Student: What are we binding here, and where do we start?

Target, a bacterial DNA topoisomerase type IA zinc finger domain-containing protein: MKRKSNRGKVWNPRGTSGQVRCHCGCPAVLRSAEGICRTYRPGAKVYVCSGYPACDSFVMAHPGTLEPMGTLAPPGLRRLRYEAHQQFDQLHKSGLMTRREAYQWLSYTTQAPMSHAHIGHLGEYYCRVVIRESRKLLAQRTGAA

Starting binder, a 63-residue minibinder: QPIFFRFFKKRAPKILEIYLKRRGRPFAFGGFRPSPKIAALALQVRYNNATEEEKKELESLAK

Predicted structure:
Amino acid sequence: MKRKSNRGKVWNPRGTSGQVRCHCGCPAVLRSAEGICRTYRPGAKVYVCSGYPACDSFVMAHPGTLEPMGTLAPPGLRRLRYEAHQQFDQLHKSGLMTRREAYQWLSYTTQAPMSHAHIGHLGEYYCRVVIRESRKLLAQRTGAA
Amino acid sequence: QPIFFRFFKKRAPKILEIYLKRRGRPFAFGGFRPSPKIAALALQVRYNNATEEEKKELESLAK
């Protein structure tokens, strides 16, 4: 099915310029995750804000394609995305729903098409919504009110 | 006063579709419609995080 919101246009994390940029306005630099991330696979790449150290923002790159896995995030947003990812994963790992159902829920919750319904694209507001609402669903599964 | 959309599962896909269309948002991505279960869960999130105006709209659609 075609994506009607942009008349067939696919979501582009690079925006209109094609260059990966940080929210602070600086371009991002693709580099090894070594020395940047605490944990990473060998050979992992990351987009880091060129404004470091004033802006400590980064996002991992997909293996192979090297597309950014989302938007660059400062430490606070990175912590929120980590927590959101942990809670969201439990929706299907706990058996509450299938993996596909979880991504449909995320898509409708965050108002993003399935192709861009990823934690790495979320800002602080939607991370907090996902954390809170996933916790509510998980609590209901155990019989907690 | 609060609405729990788990009690409106049968109607939830239609409610969600109307709500999204009013906002210029797609209802189906890749040809897939949300199940009654997923639609109800999605509506509940929107309701829980809605402005008062949005809550009134959702309540009206649920009637």

Tutor: Type IA topoisomerases relieve strain in DNA by cutting one strand and passing DNA through the gap; this chain may be just one domain of such a protein. All structures and binding outcomes we discuss come from computation, not from experiment, so whether any design really binds is unknown.

Student: Where on the target does the binder sit?

Tutor: On a mostly helical surface. Target helices supply E101, Q104, W105, S107, Y108 and T109, then Y125, V129, R132, E133, K136 and L137. A loop adds Q111, A112, P113 and M114, with L96 and M97 at another edge. So there are aromatic and greasy patches, with charged residues beside them.

The binder answers with three segments. In its helix 1, L16 and L20 rest against target Y108. In its loop, F27, F29 and P34 also meet Y108, R25 hydrogen-bonds to Q111, and F32 lies against R100. In its helix 2, K37 forms a salt bridge with E101, I38 and L41 touch W105, V45 touches W105, T109 and E133, R46 hydrogen-bonds to the backbone of Y108, and N48 and N49 hydrogen-bond around E133 and R132.

Student: Let's take the variants in order, each against the incumbent, which is the starting design for now. What's the likely effect of F32->Y, in the loop?

Tutor: Likely a loss in binding, of plain size, so the incumbent stays. F32 lies against target R100; in the model, Y32 rests on Q104 instead, and nearby F29 loses its contact with A112. The replacement keeps the aromatic ring but adds a polar hydroxyl, which may suit this spot less well than plain phenylalanine.

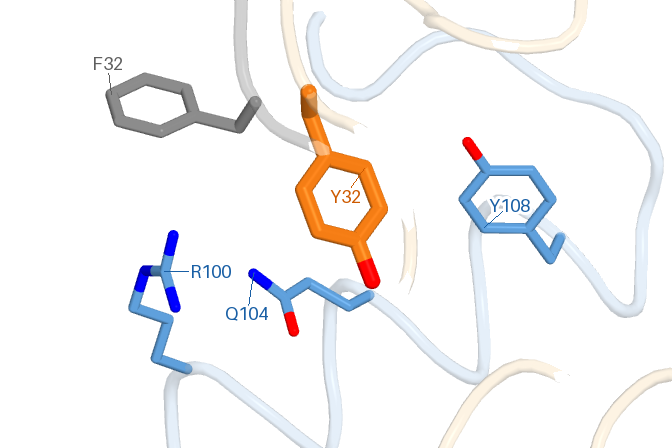
Binder F32->Y, with the old side chain in gray, the new one in orange and target residues R100, Q104 and Y108 in blue. Only one of the repeated predictions is pictured each time, with dashes for its possible hydrogen bonds; a bond that most other predictions lack is treated as absent in the text.

Student: We're deciding which designs to keep. Should A28->W+R46->I, one replacement in the loop and one in helix 2, bind worse than the incumbent?

Tutor: No, about the same is predicted, and the incumbent stays. W28 makes only a slight contact with target Y108, as A28 did. I46 gives up R46's hydrogen bond to the backbone of Y108 and finds no lasting partner. Elsewhere, F32 gains Y108 and M114 and I38 gains M97, while F29 loses Y108 and K37 loses its salt bridge with E101. Those gains and losses may offset one another, but the pair doesn't show what either replacement does alone.

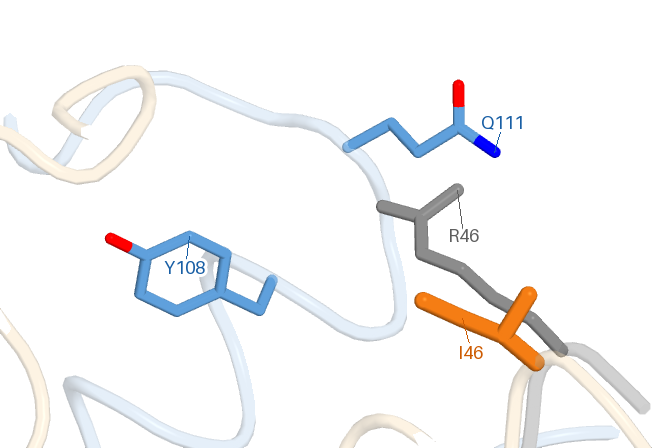
Binder R46->I beside target residues Y108 and Q111.

Student: Label R25->I+F29->K, both in the loop, as gain, loss or neutral.

Tutor: Loss, by prediction, and a plain one; the incumbent stays. R25 hydrogen-bonds to target Q111, and I25 has no lasting contact. F29 touches Y108, A112 and P113, whereas K29 just grazes Q111. The whole binder also shifts, costing F27 its backbone hydrogen bond to Y108 and N49 its contact with V129, though I38 picks up M97. A likely reason is that isoleucine can't replace arginine's polar contact, nor charged lysine phenylalanine's greasy one. The two effects can't be separated.

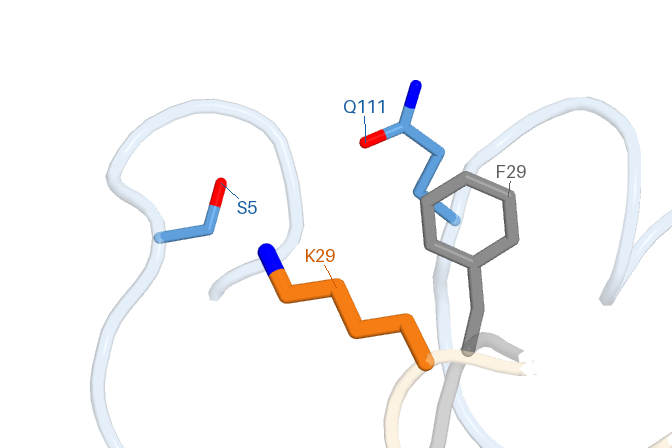
Binder F29->K, with the old binder laid onto the new pose and target residues S5 and Q111 drawn.

Student: What would you expect if R33->I, also in the loop, were applied and tested?

Tutor: Expect roughly unchanged binding, so the incumbent stays. Neither R33 nor I33 holds a lasting contact with the target, which probably explains why swapping a charged side chain for a greasy one matters so little. A few contacts elsewhere do drop out: F29 with P113, I38 with W105 and V45 with T109. The prediction doesn't penalize those losses noticeably.

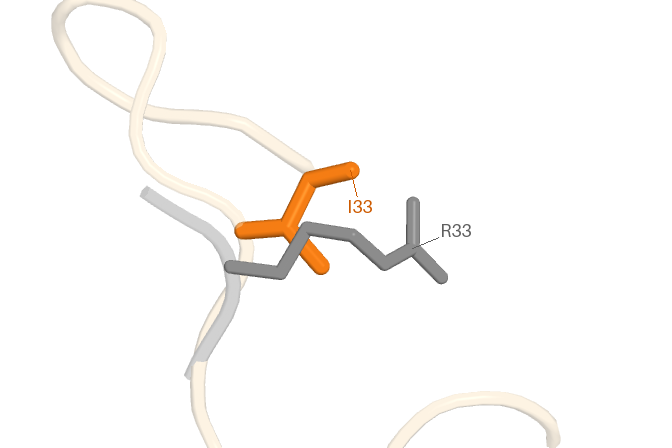
Binder R33->I, with no target residue close enough to be drawn.

Student: Is N48->H, in helix 2, expected to increase the affinity for the target?

Tutor: No; a plain decrease is expected, and the incumbent stays. N48 both touches and hydrogen-bonds to target E133. With H48 the model doesn't settle on a trustworthy placement, so its new contacts can't be read. Histidine is bulkier than asparagine, and that extra size may be hard to accommodate here.

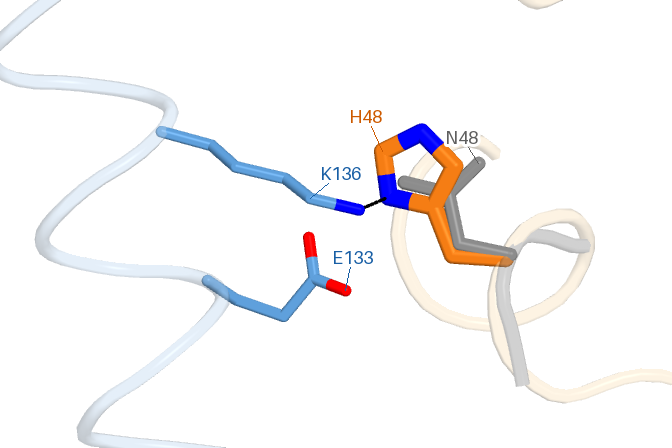
Binder N48->H beside target residues E133 and K136.

Student: What's the likely effect of L41->K+N49->D, both in helix 2?

Tutor: Likely a large loss in binding. The incumbent stays. L41 rests on target W105, while N49 touches V129 and hydrogen-bonds to R132 and E133. No reliable pose emerges for the variant. One replacement puts a charge where a greasy side chain met an aromatic one; the other puts a negative charge near E133, which is also negative, though R132 is close by too. Either could hurt, and the pair can't tell us which does.

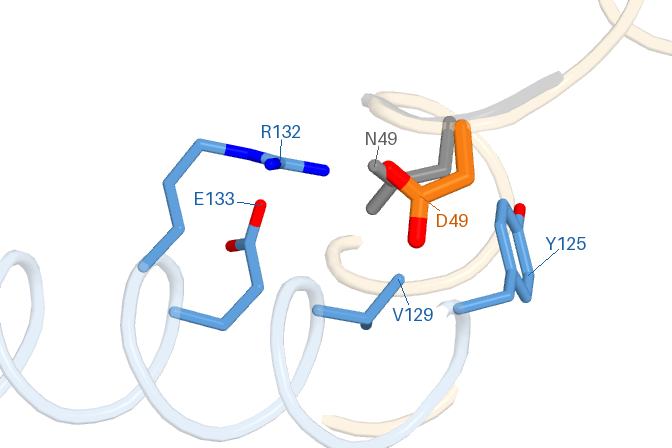
Binder N49->D, laid onto the earlier design's pose, with target residues Y125, V129, R132 and E133.

Student: For our keep list, should L16->Y+G30->M, in helix 1 and the loop, bind worse than the incumbent?

Tutor: Yes, much worse is predicted, so the incumbent stays. L16 lies against target Y108, while G30, having no side chain, makes no lasting contact. The variant's pose is too uncertain to show what Y16 or M30 would touch. Tyrosine brings a polar hydroxyl to a greasy contact, which may contribute, but M30 could equally be responsible.

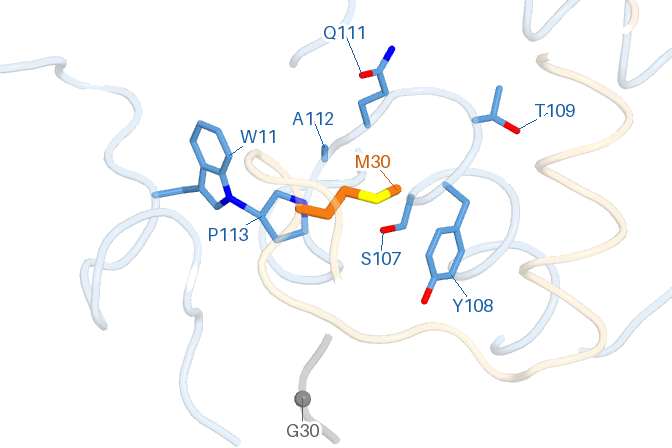
Binder G30->M, laid onto the earlier design's pose, with target residues including W11, S107, Y108, Q111 and P113.

Student: Label L16->F+I38->V, in helix 1 and helix 2, as gain, loss or neutral.

Tutor: Gain, by prediction, and a plain one. This variant becomes the incumbent, so F16 and V38 are carried forward. The contact partners don't change: F16 still meets target Y108, as L16 did, and V38 still meets E101, Q104 and W105, as I38 did. An aromatic ring facing tyrosine may be a better match than leucine, but the listed contacts don't prove it, and the credit can't be divided between the two replacements.

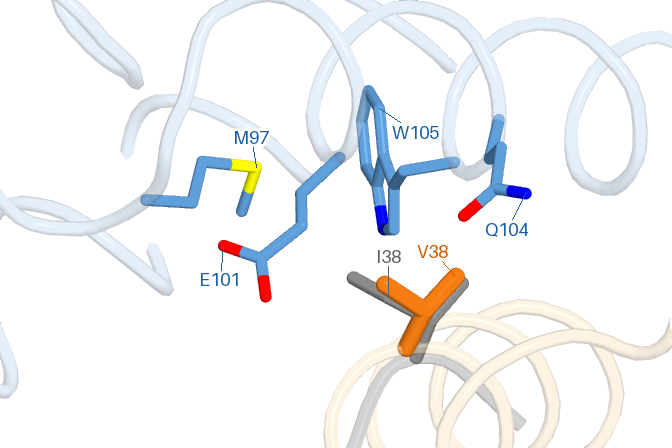
Binder I38->V beside target residues M97, E101, Q104 and W105.

Student: What would you expect if V38->T+N49->T, both in helix 2, were applied to this new incumbent?

Tutor: Expect much weaker binding, probably; the incumbent stays. V38 touches target E101, Q104 and W105, and N49 touches V129 and hydrogen-bonds to R132 and E133. The model gives no dependable pose for the variant. Threonine is close to valine in size but more polar, so T38 may be a poorer partner for W105. T49 also lacks asparagine's amide. The two causes remain tangled.

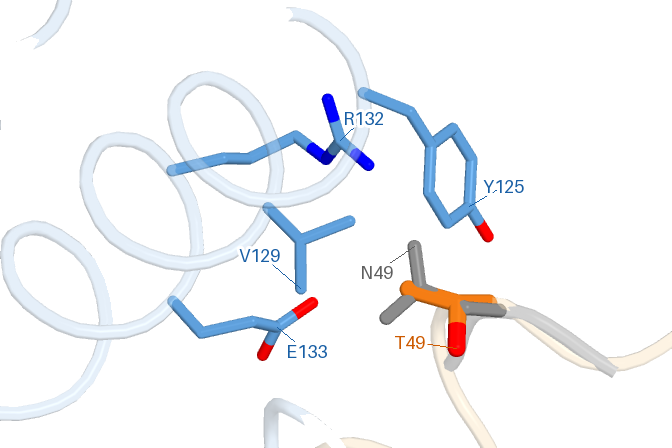
Binder N49->T, laid onto the earlier design's pose, with target residues Y125, V129, R132 and E133.

Student: Is R25->K+R46->D, in the loop and helix 2, expected to increase the affinity?

Tutor: No; a large decrease is expected, and the incumbent stays. R25 hydrogen-bonds to target Q111, both side chain and backbone. R46 hydrogen-bonds to the backbone of Y108 and touches Q111. The variant's own contacts can't be read with confidence. Lysine keeps the positive charge at 25, while aspartate reverses it at 46, so the reversal is a natural suspect, but no variant tests it alone.

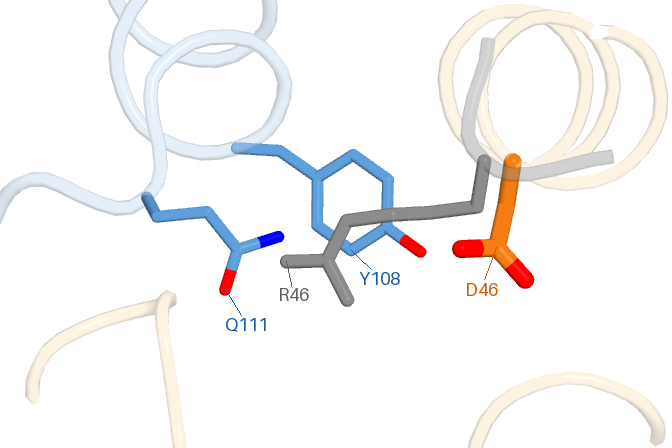
Binder R46->D beside target residues Y108 and Q111.

Student: What's the likely effect of R6->S+V45->L, in helix 1 and helix 2?

Tutor: Likely a large loss in binding, so the incumbent stays. R6 hydrogen-bonds to target Q140, and V45 touches W105, T109 and E133. Again the variant has no pose we can trust. Serine is much shorter than arginine and uncharged, so losing the Q140 contact is a plausible cause. Leucine is only slightly larger than valine, but its share is unknown from this pair.

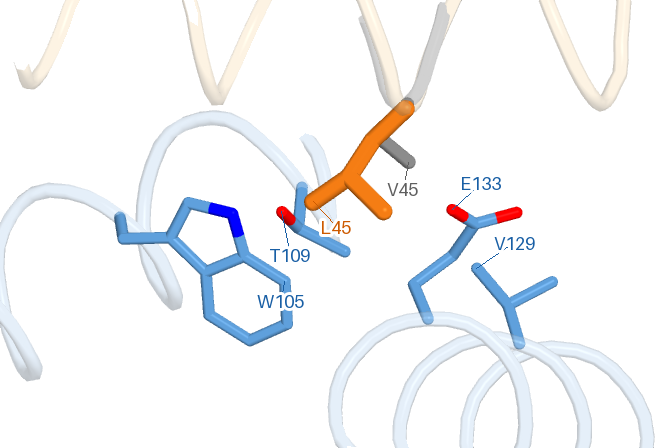
Binder V45->L, laid onto the earlier design's pose, with target residues W105, T109, V129 and E133.

Student: Should we keep L41->F, in helix 2, or would it bind worse than the incumbent?

Tutor: Worse, and by a wide margin, is the prediction; the incumbent stays. In the incumbent, L41 makes only light contact with target M97, W105 and L137. The pose with F41 is unreliable, so we can't see what it touches. Both side chains are greasy, so polarity isn't the issue; phenylalanine's larger ring may simply not fit.

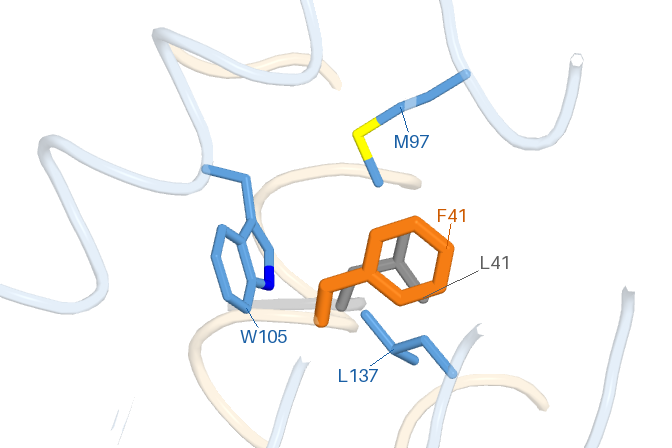
Binder L41->F beside target residues M97, W105 and L137.

Student: Label K37->W, in helix 2, as gain, loss or neutral.

Tutor: Loss, by prediction, and a large one. The incumbent stays. K37 hydrogen-bonds to the backbone of target L96, touches M97 and E101, and forms a salt bridge with E101. No trustworthy placement exists for W37. Tryptophan is bulky and uncharged, so it can't replace the salt bridge, which probably accounts for part of the loss.

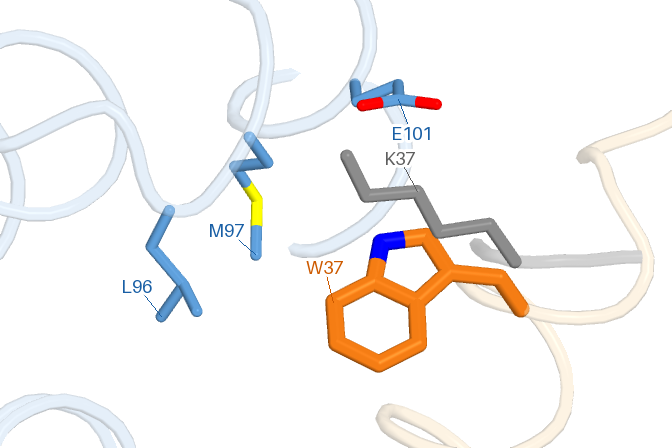
Binder K37->W beside target residues L96, M97 and E101.

Student: What would you expect from L20->F+F27->P, in helix 1 and the loop?

Tutor: Expect much weaker binding, likely, so the incumbent stays. L20 lightly touches target Y108, and F27 hydrogen-bonds to Y108 through its backbone. The variant's pose is uncertain. Proline has no backbone N-H and lacks phenylalanine's aromatic ring, so P27 may well disturb this stretch, but F20 came with it and can't be cleared.

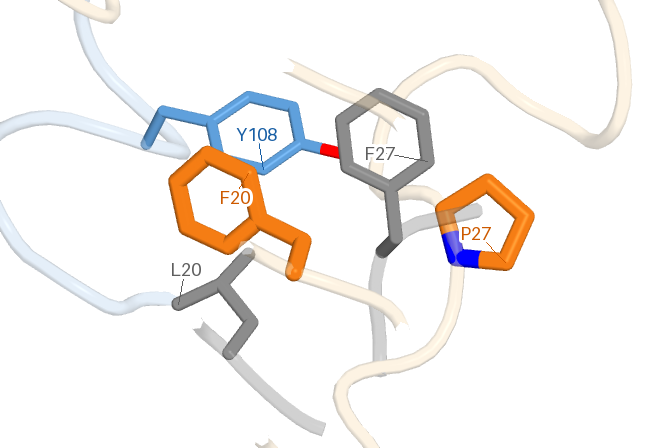
Binder L20->F+F27->P beside target residue Y108.

Student: Is R6->S on its own, in helix 1, expected to increase the affinity?

Tutor: No; a large decrease is expected, and the incumbent stays. R6's hydrogen bond to target Q140 disappears, and S6 finds no lasting contact, probably because it's too short to reach. This also informs the earlier R6->S+V45->L variant: R6->S alone is enough for a large predicted loss, which leaves the effect of V45->L unknown.

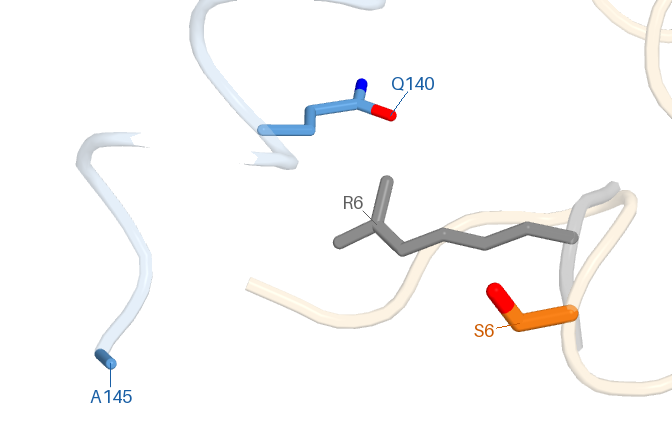
Binder R6->S beside target residues Q140 and A145.

Student: What's the likely effect of N48->W, in helix 2?

Tutor: Likely a large loss in binding; the incumbent stays. N48 touches and hydrogen-bonds to target E133. W48 turns to K136, L137 and Q140 instead, while V45 loses T109 and R46 loses Q111. So the new side chain touches more residues, yet the prediction is much poorer. As with N48->H, a bulky ring seems a poor stand-in for a small amide.

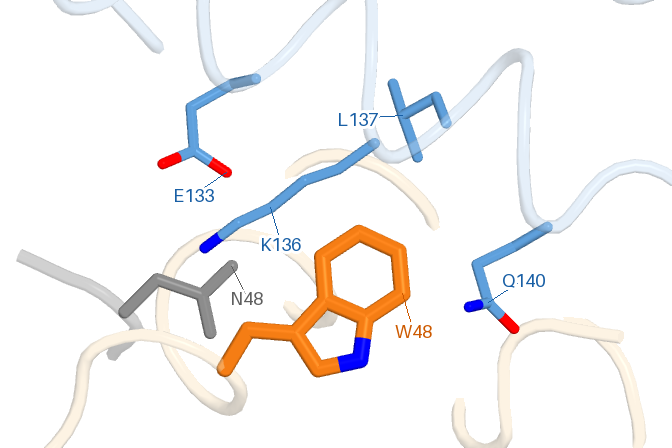
Binder N48->W beside target residues E133, K136, L137 and Q140.

Student: And should G30->F, in the loop, bind worse than the incumbent?

Tutor: No, it should bind far better, according to the prediction, and it becomes the incumbent. G30 had no lasting contact. F30 touches target S107, Y108, Q111 and A112, and its backbone hydrogen-bonds with that of M114. F32 gains contacts with Q104 and S107 and a backbone hydrogen bond to Y108. In exchange, F27 loses its backbone hydrogen bond to Y108, and F29 loses its contact with Y108. The likely reason is that a large aromatic side chain now covers a surface that glycine left bare.

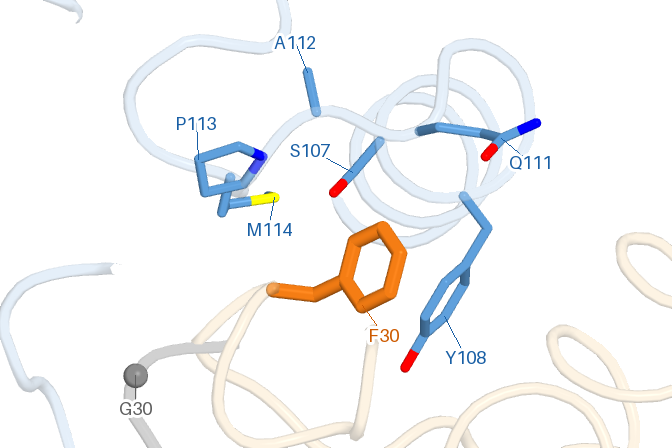
Binder G30->F, with the old binder laid onto the new pose and target residues S107, Y108, Q111, A112, P113 and M114.

Student: So which design finishes as the overall best?

Tutor: This last one, predicted to bind far better than the start. It carries L16->F, I38->V and G30->F.

Final binder: QPIFFRFFKKRAPKIFEIYLKRRGRPFAFFGFRPSPKVAALALQVRYNNATEEEKKELESLAK

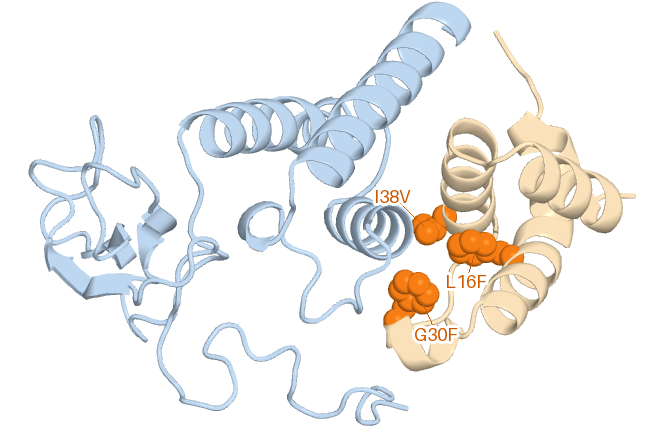
The whole final complex, with the target in pale blue, the binder in pale orange and the side chains that differ from the start as orange spheres.

Student: What does this target want from a binder, then?

Tutor: Above all, the predictions favor greasy and aromatic side chains around target Y108. In the final model, F16, L20, F27, F30, F32, P34, V38 and A42 all touch it. F30 has the clearest support, since G30->F was tried alone; the methionine tried there came with L16->Y, so it settles little. F32 is better left without a hydroxyl. F16 looks favorable, but it arrived with V38.

Student: And helix 2?

Tutor: It needs more exact matches. Keep K37 near E101: replacing it with tryptophan is costly, although A28->W+R46->I lost that salt bridge without a net change. Keep N48 small and polar beside E133, since both rings tried there do worse. Keep L41, because even phenylalanine is predicted to hurt. N49 probably deserves the same care, but both of its replacements had company. At R46, isoleucine appeared in a neutral pair and aspartate in a very poor one, so a negative charge is the thing to be wary of, with some doubt.

Student: Anything outside those regions?

Tutor: Keep R6, whose long, polar side chain reaches Q140. R33 is freer, as it touches nothing lasting. And don't judge a replacement by its number of contacts: W48 gained neighbors and still fared much worse in the predictions.